Mutating a minibinder against a YolD-like protein

The target is a YolD-like protein from Sinobaca.

Target sequence: MTNSSVQKNNTRQPLVEQDTVFIEQKIEWLEKKRIKHVSSLCLYDDRIESEQHVYYLEDIFDLSYRWSEEQIGFLYVHTVFGIRTFHIHSSPEKFISTFHTLEHL

Starting binder sequence: VVERVRRRPRRPGSRLYYLLMEITERLVDELLERASASSGSSEEDLIIALQELTAELEAMMEYYMRRRD

Folding the sequences together gives this model.
């Protein structure tokens, strides 16, 4: 059993993670259903990974956000291809500050 | 002295980019205020409304970024 262990590229732990939430709506038998998905953005020294995409830091010109403890927040990833939005339930300050540290490498 | 700086892409200088962000943030403010005033509203309903709003932002930005010079 290989443990799926072919070490391909980067096997390091992410520098920081940010929990995100997304609500999927589907229709079954003329009834709306809602599925809450919780996932993570993972920051590495060269990229941010979500479950669905990789955003290389060289394509990102900024990260911005809004956050309060009382309501769901937002994290915006501003890229040369457009903007990607993520809904967040925890403070993104550590994620954002770590990203800014990488801008000067 | 030579500085080693990771190259960043430039932020778009387009007024349209900033206008879209400003409009979207105003609409987000409205949705959040209404949800706060209706303290019994479902968080899931709020998230879905915000997802719809931000999906429109993403679509408009993608369209704009493809057409810029």

All structures and effects described here come from computation, and none has been measured by experiment.

1. Q: Is Leu50Val, in helix 2 of the binder, worth making? A: Probably not; binding is predicted to fall relative to the parent, here the starting binder. Valine still rests against target Phe74, as leucine does, but the binder shifts and its loop residue Pro9 loses several contacts. The shorter side chain may need that shift to reach the ring.

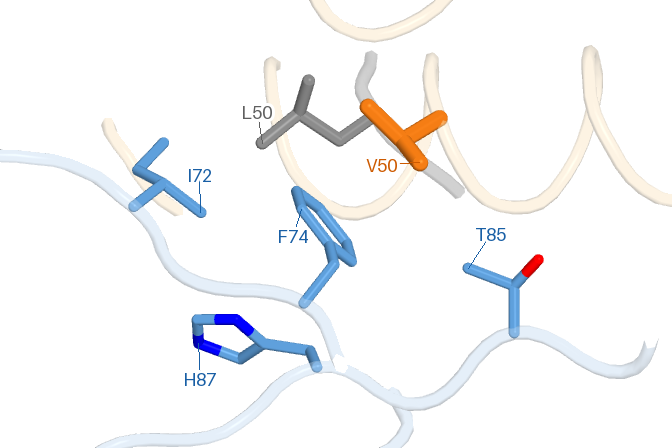
Leu50Val near target Ile72, Phe74, Thr85 and His87, with the old side chain gray, the new one orange and target residues blue. Each close-up shows one of several predicted models, with close polar atoms joined by dashes; a bond that most other predictions lack is treated as absent in the text.

2. Q: Could Leu32Tyr, in helix 1, give the binder a tighter hold on the target? A: No, a much looser hold is predicted. Leu32 lies against target Gln71 and hydrogen-bonds to it through the binder's backbone, whereas tyrosine only grazes it. The binder moves and Pro9 again loses contacts, suggesting that the ring is awkward to accommodate.

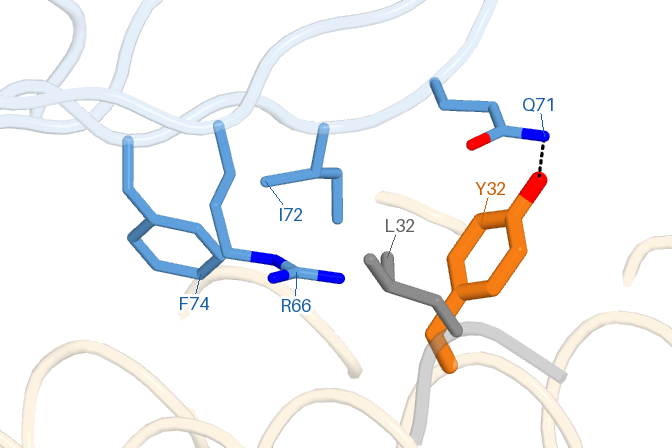
Leu32Tyr near target Arg66, Gln71, Ile72 and Phe74.

3. Q: Does the binder bind better with Leu32Tyr and, in helix 2, Asp45Met? A: No, it is predicted to bind worse. Here Tyr32 does meet target Gln71 and hydrogen-bonds to the backbone of target Ile72. Uncharged Met45 gives up aspartate's salt bridge to target Arg34, and binder Thr54 leaves target Phe74. The drop is smaller than with Leu32Tyr alone, so it cannot simply be blamed on the lost bridge.

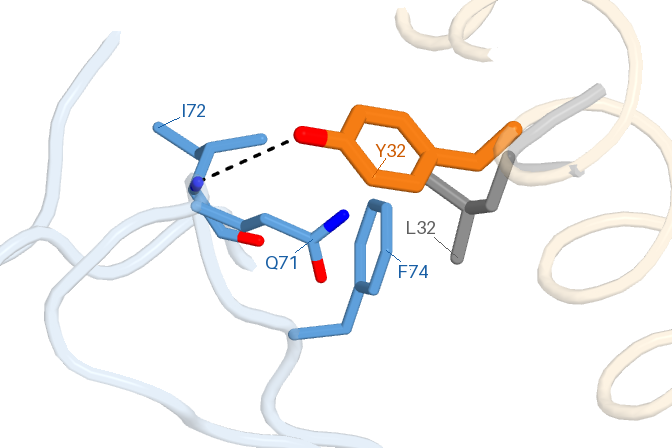
Leu32Tyr near target Gln71, Ile72 and Phe74, with the old binder overlaid on the new pose.

4. Q: Is Arg4Leu, in the binder's N-terminal loop, worthwhile? A: Not for binding; no real change is expected. Arg4 only brushes target His104 and Leu105, and leucine finds no lasting contact, so there seems little to lose.

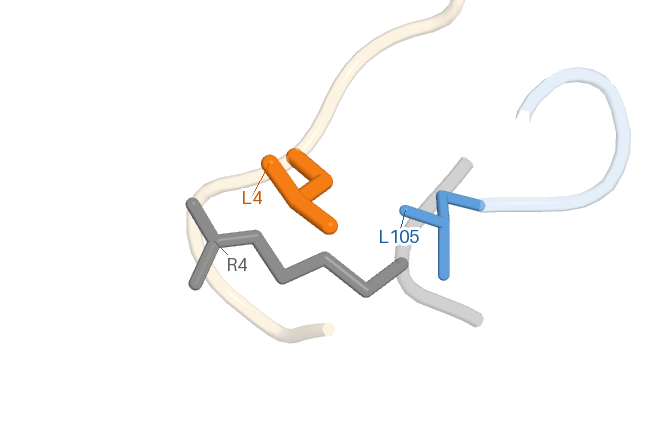
Arg4Leu near target Leu105, with the old binder overlaid on the new pose.

5. Q: Could Arg10Lys in the loop and Leu57Asp in helix 2 tighten the binder's hold? A: No, the predicted hold is far looser, and the complex cannot be modelled reliably. Arg10 scarcely reaches target Phe61, while binder Leu57 sits against target Ile83. Placing a charge on that hydrophobic surface is the likelier problem, though neither mutation is tested alone.

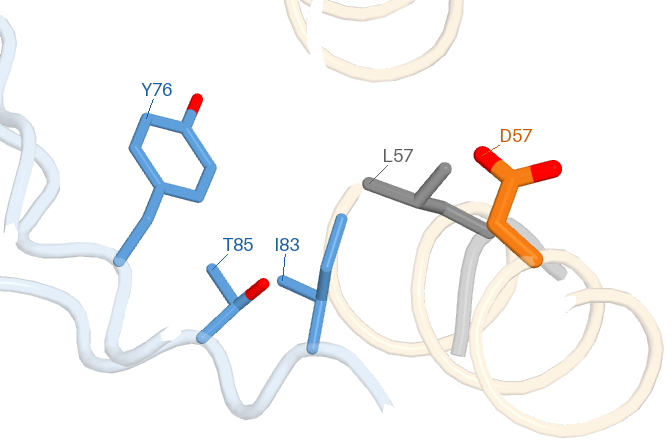
Leu57Asp near target Tyr76, Ile83 and Thr85.

6. Q: Does the binder bind better with Arg4Glu in its loop? A: No, predicted binding is about the same. Glutamate keeps none of arginine's faint contact with the target's C-terminus. Since leucine and a reversed charge are both tolerated, position 4 appears to contribute little.

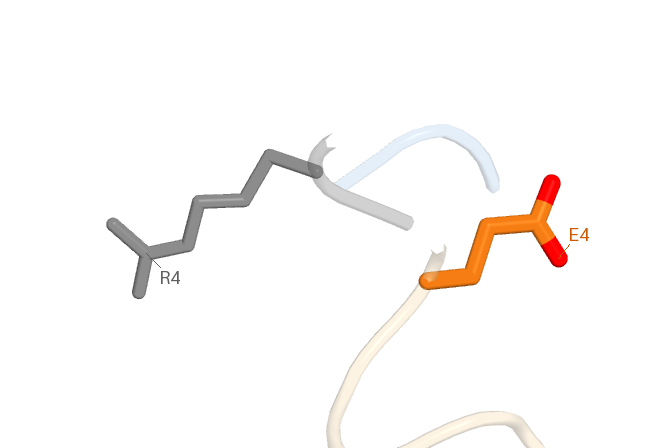
Arg4Glu, with the old binder overlaid on the new pose and no target residue close enough to draw.

7. Q: Are Asp45Glu and Leu50Lys, both in helix 2, worth making? A: Probably not; binding is predicted to fall sharply, with no dependable placement of the binder. Glutamate retains the charge that binder Asp45 offers target Arg34, but lysine brings a charge to where leucine meets target Phe74. That makes Lys50 the stronger suspect, although the pair cannot be separated.

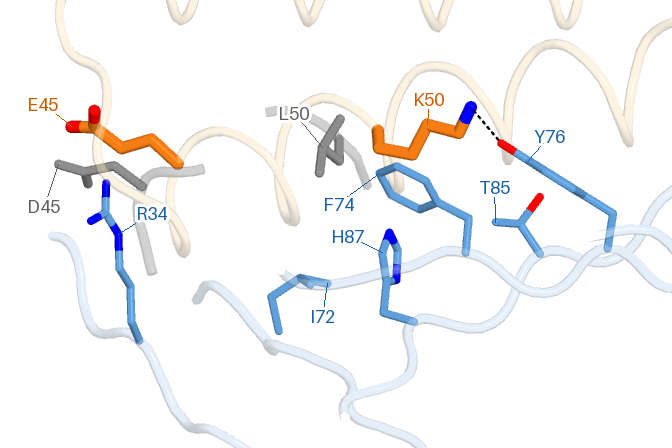
Leu50Lys and Asp45Glu near target Arg34, Ile72, Phe74, Tyr76, Thr85 and His87.

8. Q: Could Leu46Pro and Glu58Pro, both in helix 2, give a tighter hold? A: No, a much looser one is predicted, and the binder's position becomes uncertain. In the parent, Leu46 touches target Ile72, and Glu58 lies along target Ile83, Arg84 and Thr85, hydrogen-bonding to the threonine. Proline lacks the backbone NH that a helix needs, so these mutations may distort the helix as well as remove contacts.

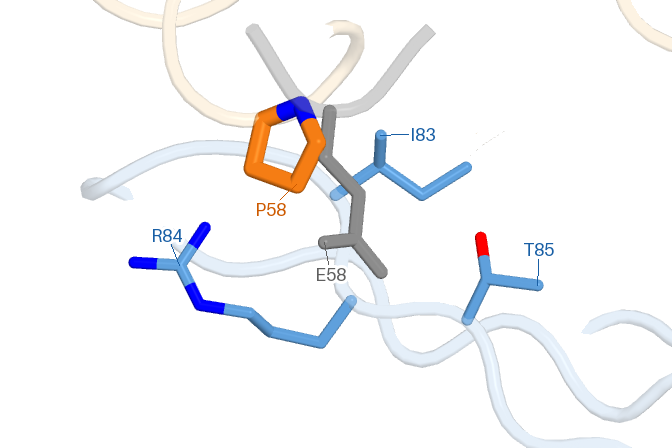
Glu58Pro near target Ile83, Arg84 and Thr85.

9. Q: Does the binder bind better with Arg8Met in the loop and Met65Glu in helix 2? A: No, worse binding is predicted. Met8 drops arginine's contact with target Glu103, and Glu65 trades methionine's packing against target Val80 and Phe81 for glancing contact with Val80 and Gly82. Binder Pro9 also loses contacts. Each new side chain seems mismatched, one nonpolar near an acid and the other charged near a nonpolar patch.

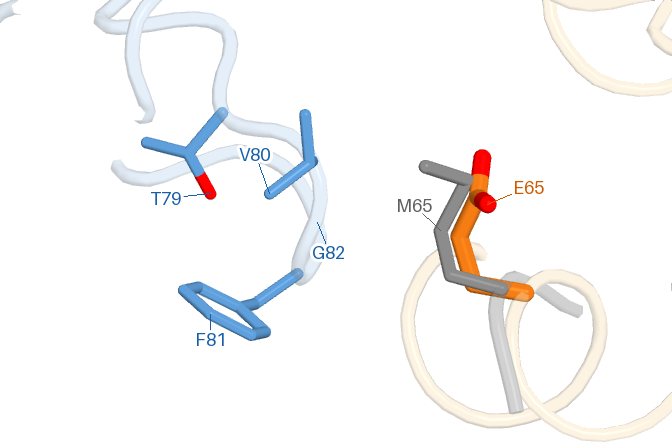
Met65Glu near target Thr79, Val80, Phe81 and Gly82.

10. Q: Is Ala35Tyr, in helix 1, worth it? A: Not for binding, which is expected to stay much the same. Neither side chain engages the target consistently. The backbone hydrogen bond from binder Leu32 to target Gln71 disappears at no apparent cost.

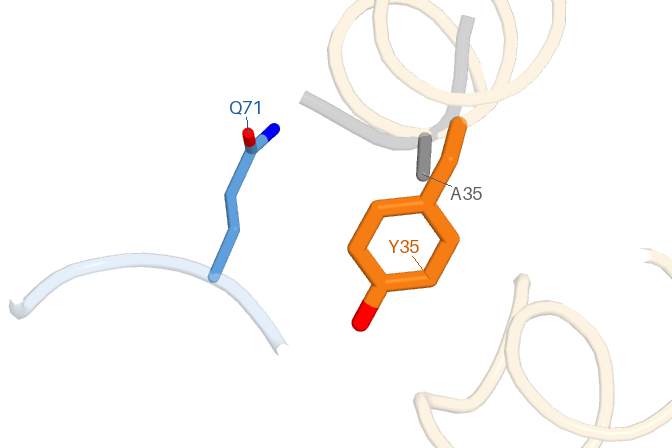
Ala35Tyr near target Gln71.

11. Q: Could Gln51Asn and Glu58Arg, both in helix 2, tighten the hold? A: No, the hold is predicted to loosen greatly, and no trustworthy complex emerges. Binder Gln51 contacts target Phe22 and Ile23 and hydrogen-bonds to the Ile23 backbone, which the shorter asparagine may not reach. Arg58 would set a positive charge beside target Arg84. Either could be responsible.

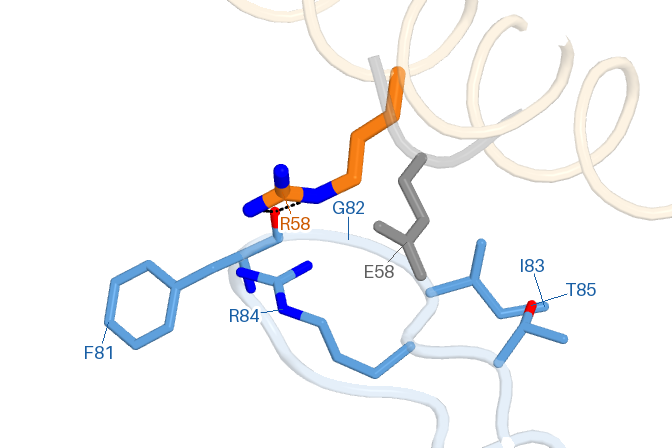
Glu58Arg near target Phe81, Gly82, Ile83, Arg84 and Thr85.

12. Q: Does the binder bind better with Glu58Val alone? A: No, it is predicted to bind far worse. Valine keeps the contact with target Ile83 but loses target Arg84 and all of glutamate's hydrogen bonding to target Thr85. A new salt bridge from binder Glu62 to Arg84 does not make up for it. Glutamate's reach and hydrogen-bond acceptors probably matter, which also fits the proline and arginine variants.

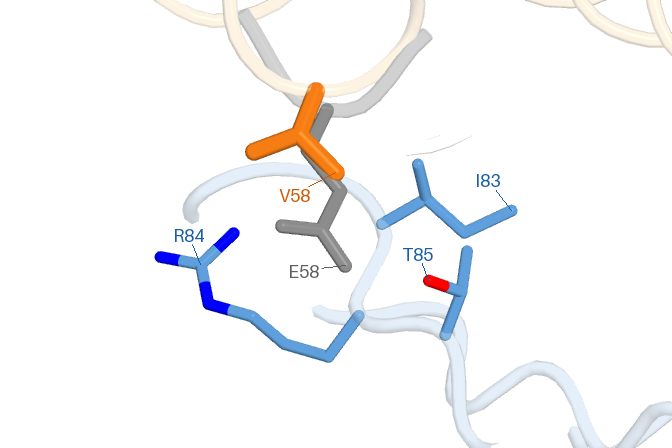
Glu58Val near target Ile83, Arg84 and Thr85.

13. Q: Are Pro12Ile in the loop and Met65Trp in helix 2 worth making? A: Probably not; a fall in binding is predicted. Ile12 hardly meets target Phe61, against which proline rests, and binder Pro9 and Arg11 lose contacts too. Trp65 only skims target Val80 and misses Phe81. Proline's rigidity and methionine's flexibility may each aid the fit, but their shares are unknown.

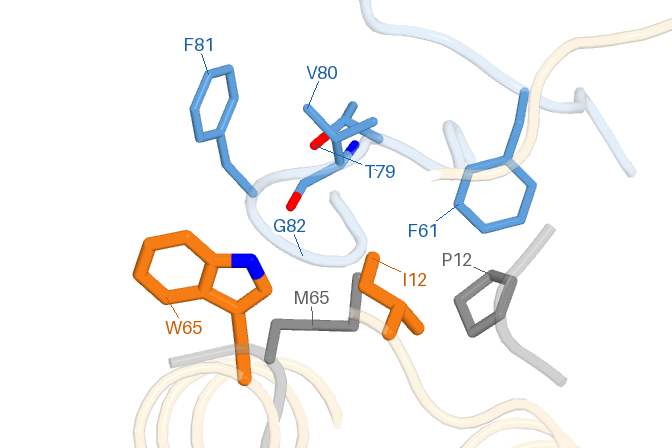
Met65Trp and Pro12Ile near target Phe61, Thr79, Val80, Phe81 and Gly82.

14. Q: Could Glu44Ile and Glu62Asn, both in helix 2, give a tighter hold? A: No, a far looser hold is predicted. Ile44 touches target Ile23 just as glutamate does, and position 62 remains marginal near target Phe81. Binder Pro9 loses contacts while binder Arg8 and Tyr17 gain some. These changes do not readily explain so large a drop.

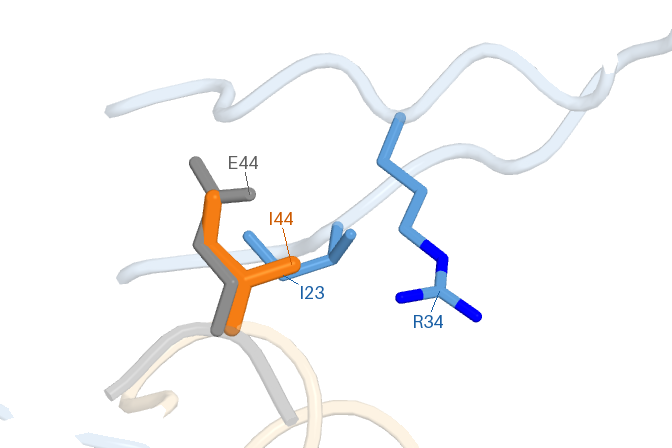
Glu44Ile near target Ile23 and Arg34.

15. Q: Does the binder bind better with Glu44Asp? A: No, about the same is predicted. Aspartate keeps the contact with target Ile23 and adds a salt bridge to target Lys36, while binder Glu43 settles against target His89. An added charge pair need not help, perhaps because water competes for it.

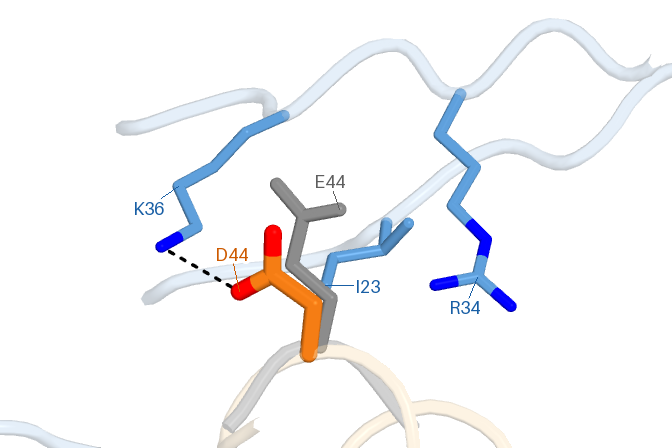
Glu44Asp near target Ile23, Arg34 and Lys36.

16. Q: Are Arg10Tyr in the loop and Gln51Ser in helix 2 worthwhile? A: Probably not; binding is expected to weaken. Tyr10, like arginine, only grazes target Phe61, and binder Pro9 leaves target Val80. Ser51 hydrogen-bonds to target His87 but abandons Phe22 and Ile23, including the bond to the Ile23 backbone. As with asparagine, insufficient length is a plausible cause, though unproven.

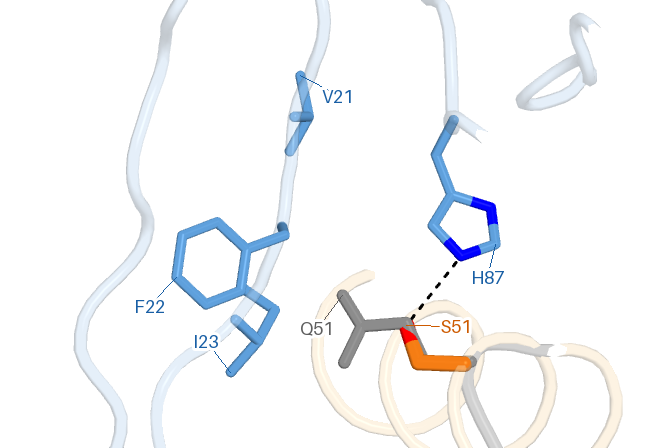
Gln51Ser near target Val21, Phe22, Ile23 and His87.

17. Q: Could Tyr18Trp, in helix 1, give the binder a tighter hold? A: Yes, a tighter hold is predicted. Tyr18 has no persistent contact with the target, whereas tryptophan lies against target Phe61 and His78. Its larger ring system probably spans a gap to this aromatic patch, and no existing contact is sacrificed. This variant becomes the parent.

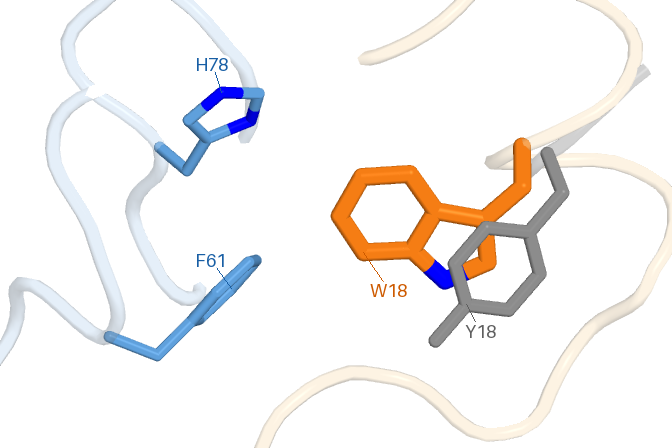
Tyr18Trp near target Phe61 and His78.

18. Q: Does the binder bind better with Thr24Tyr in helix 1 and Glu62Ala in helix 2? A: Yes, it is predicted to bind better than the Trp18 parent. Tyr24 reaches target Tyr76, which threonine does not steadily touch, while position 62 stays peripheral. Binder Leu50 gains target His87, although binder Leu32 and Glu58 lose some hydrogen bonding and Thr54 leaves target Phe74. The new aromatic contact is a likely contributor, but it is not isolated. Both mutations join the parent.

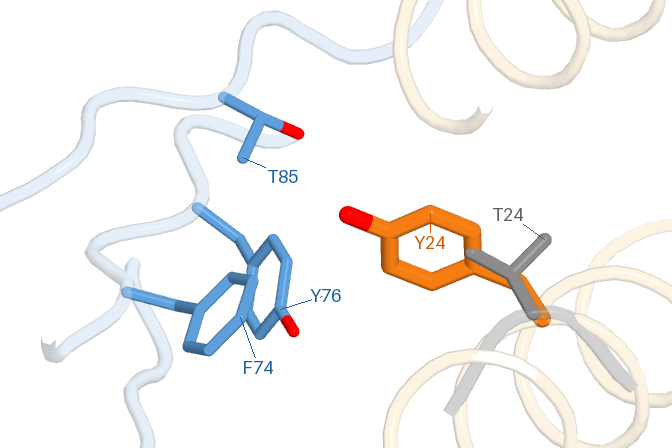
Thr24Tyr near target Phe74, Tyr76 and Thr85.

19. Q: Is Met21Phe, in helix 1, worth it? A: Not for binding; little change is expected from the new parent. Phenylalanine covers the same target residues as methionine: Tyr76, His78 and Ile83. Small gains at binder Tyr17 and Leu32 bring no clear benefit. The site seems to accept either nonpolar side chain, and Met21 stays.

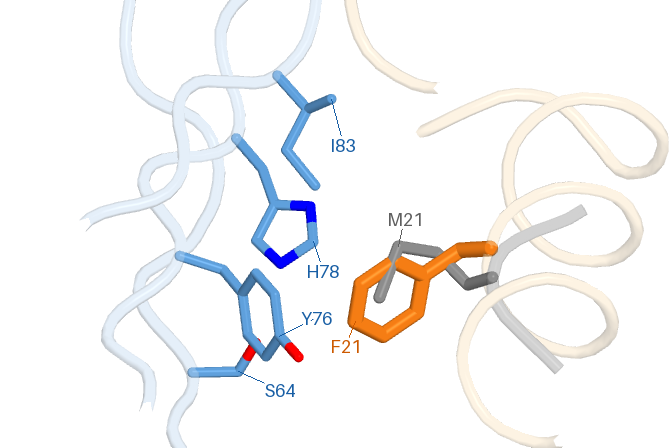
Met21Phe near target Ser64, Tyr76, His78 and Ile83.

The best design is variant 18, which carries Tyr18Trp, Thr24Tyr and Glu62Ala. Its interface is modelled with confidence, and it is predicted to bind better than the starting binder.

Final binder sequence: VVERVRRRPRRPGSRLYWLLMEIYERLVDELLERASASSGSSEEDLIIALQELTAELEAMMAYYMRRRD

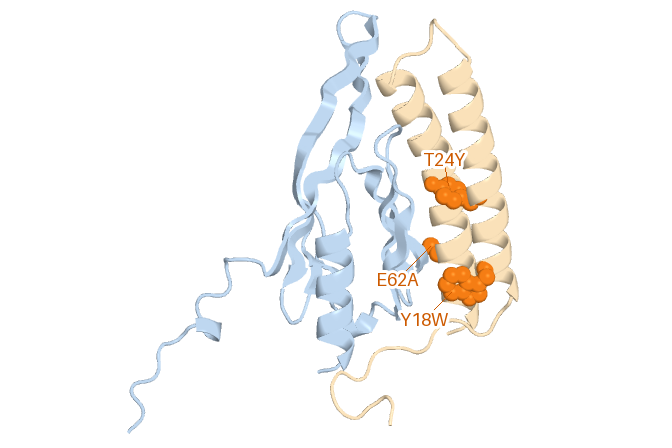
The final complex, with the target pale blue, the binder pale orange and the side chains that differ from the start as orange spheres.

The predictions favor a binder that covers the target's aromatic and nonpolar strand residues. In helix 1, that means tryptophan at 18 against target Phe61 and His78, methionine or phenylalanine at 21, and probably tyrosine at 24 against target Tyr76. In helix 2, they favor leucine at 50 on target Phe74, leucine at 57 on target Ile83, and methionine at 65 on target Val80 and Phe81.

Long polar side chains are favored where the target offers its backbone: binder Glu58 at target Thr85, where it also pairs with Arg84 in the final model, and probably binder Gln51 at target Ile23. The binder's loop rests Pro9 and Pro12 on target Phe61. Salt bridges from binder Glu25 and Asp29 to target Arg66, and from binder Asp45 to target Arg34, persist, though their individual worth is untested.

Binder positions 4 and 35 appear tolerant. The predictions argue against charges on the nonpolar contacts, prolines within helix 2, shorter side chains at 50, 51 or 58, and tyrosine at 32, though several of these were seen only in paired mutations.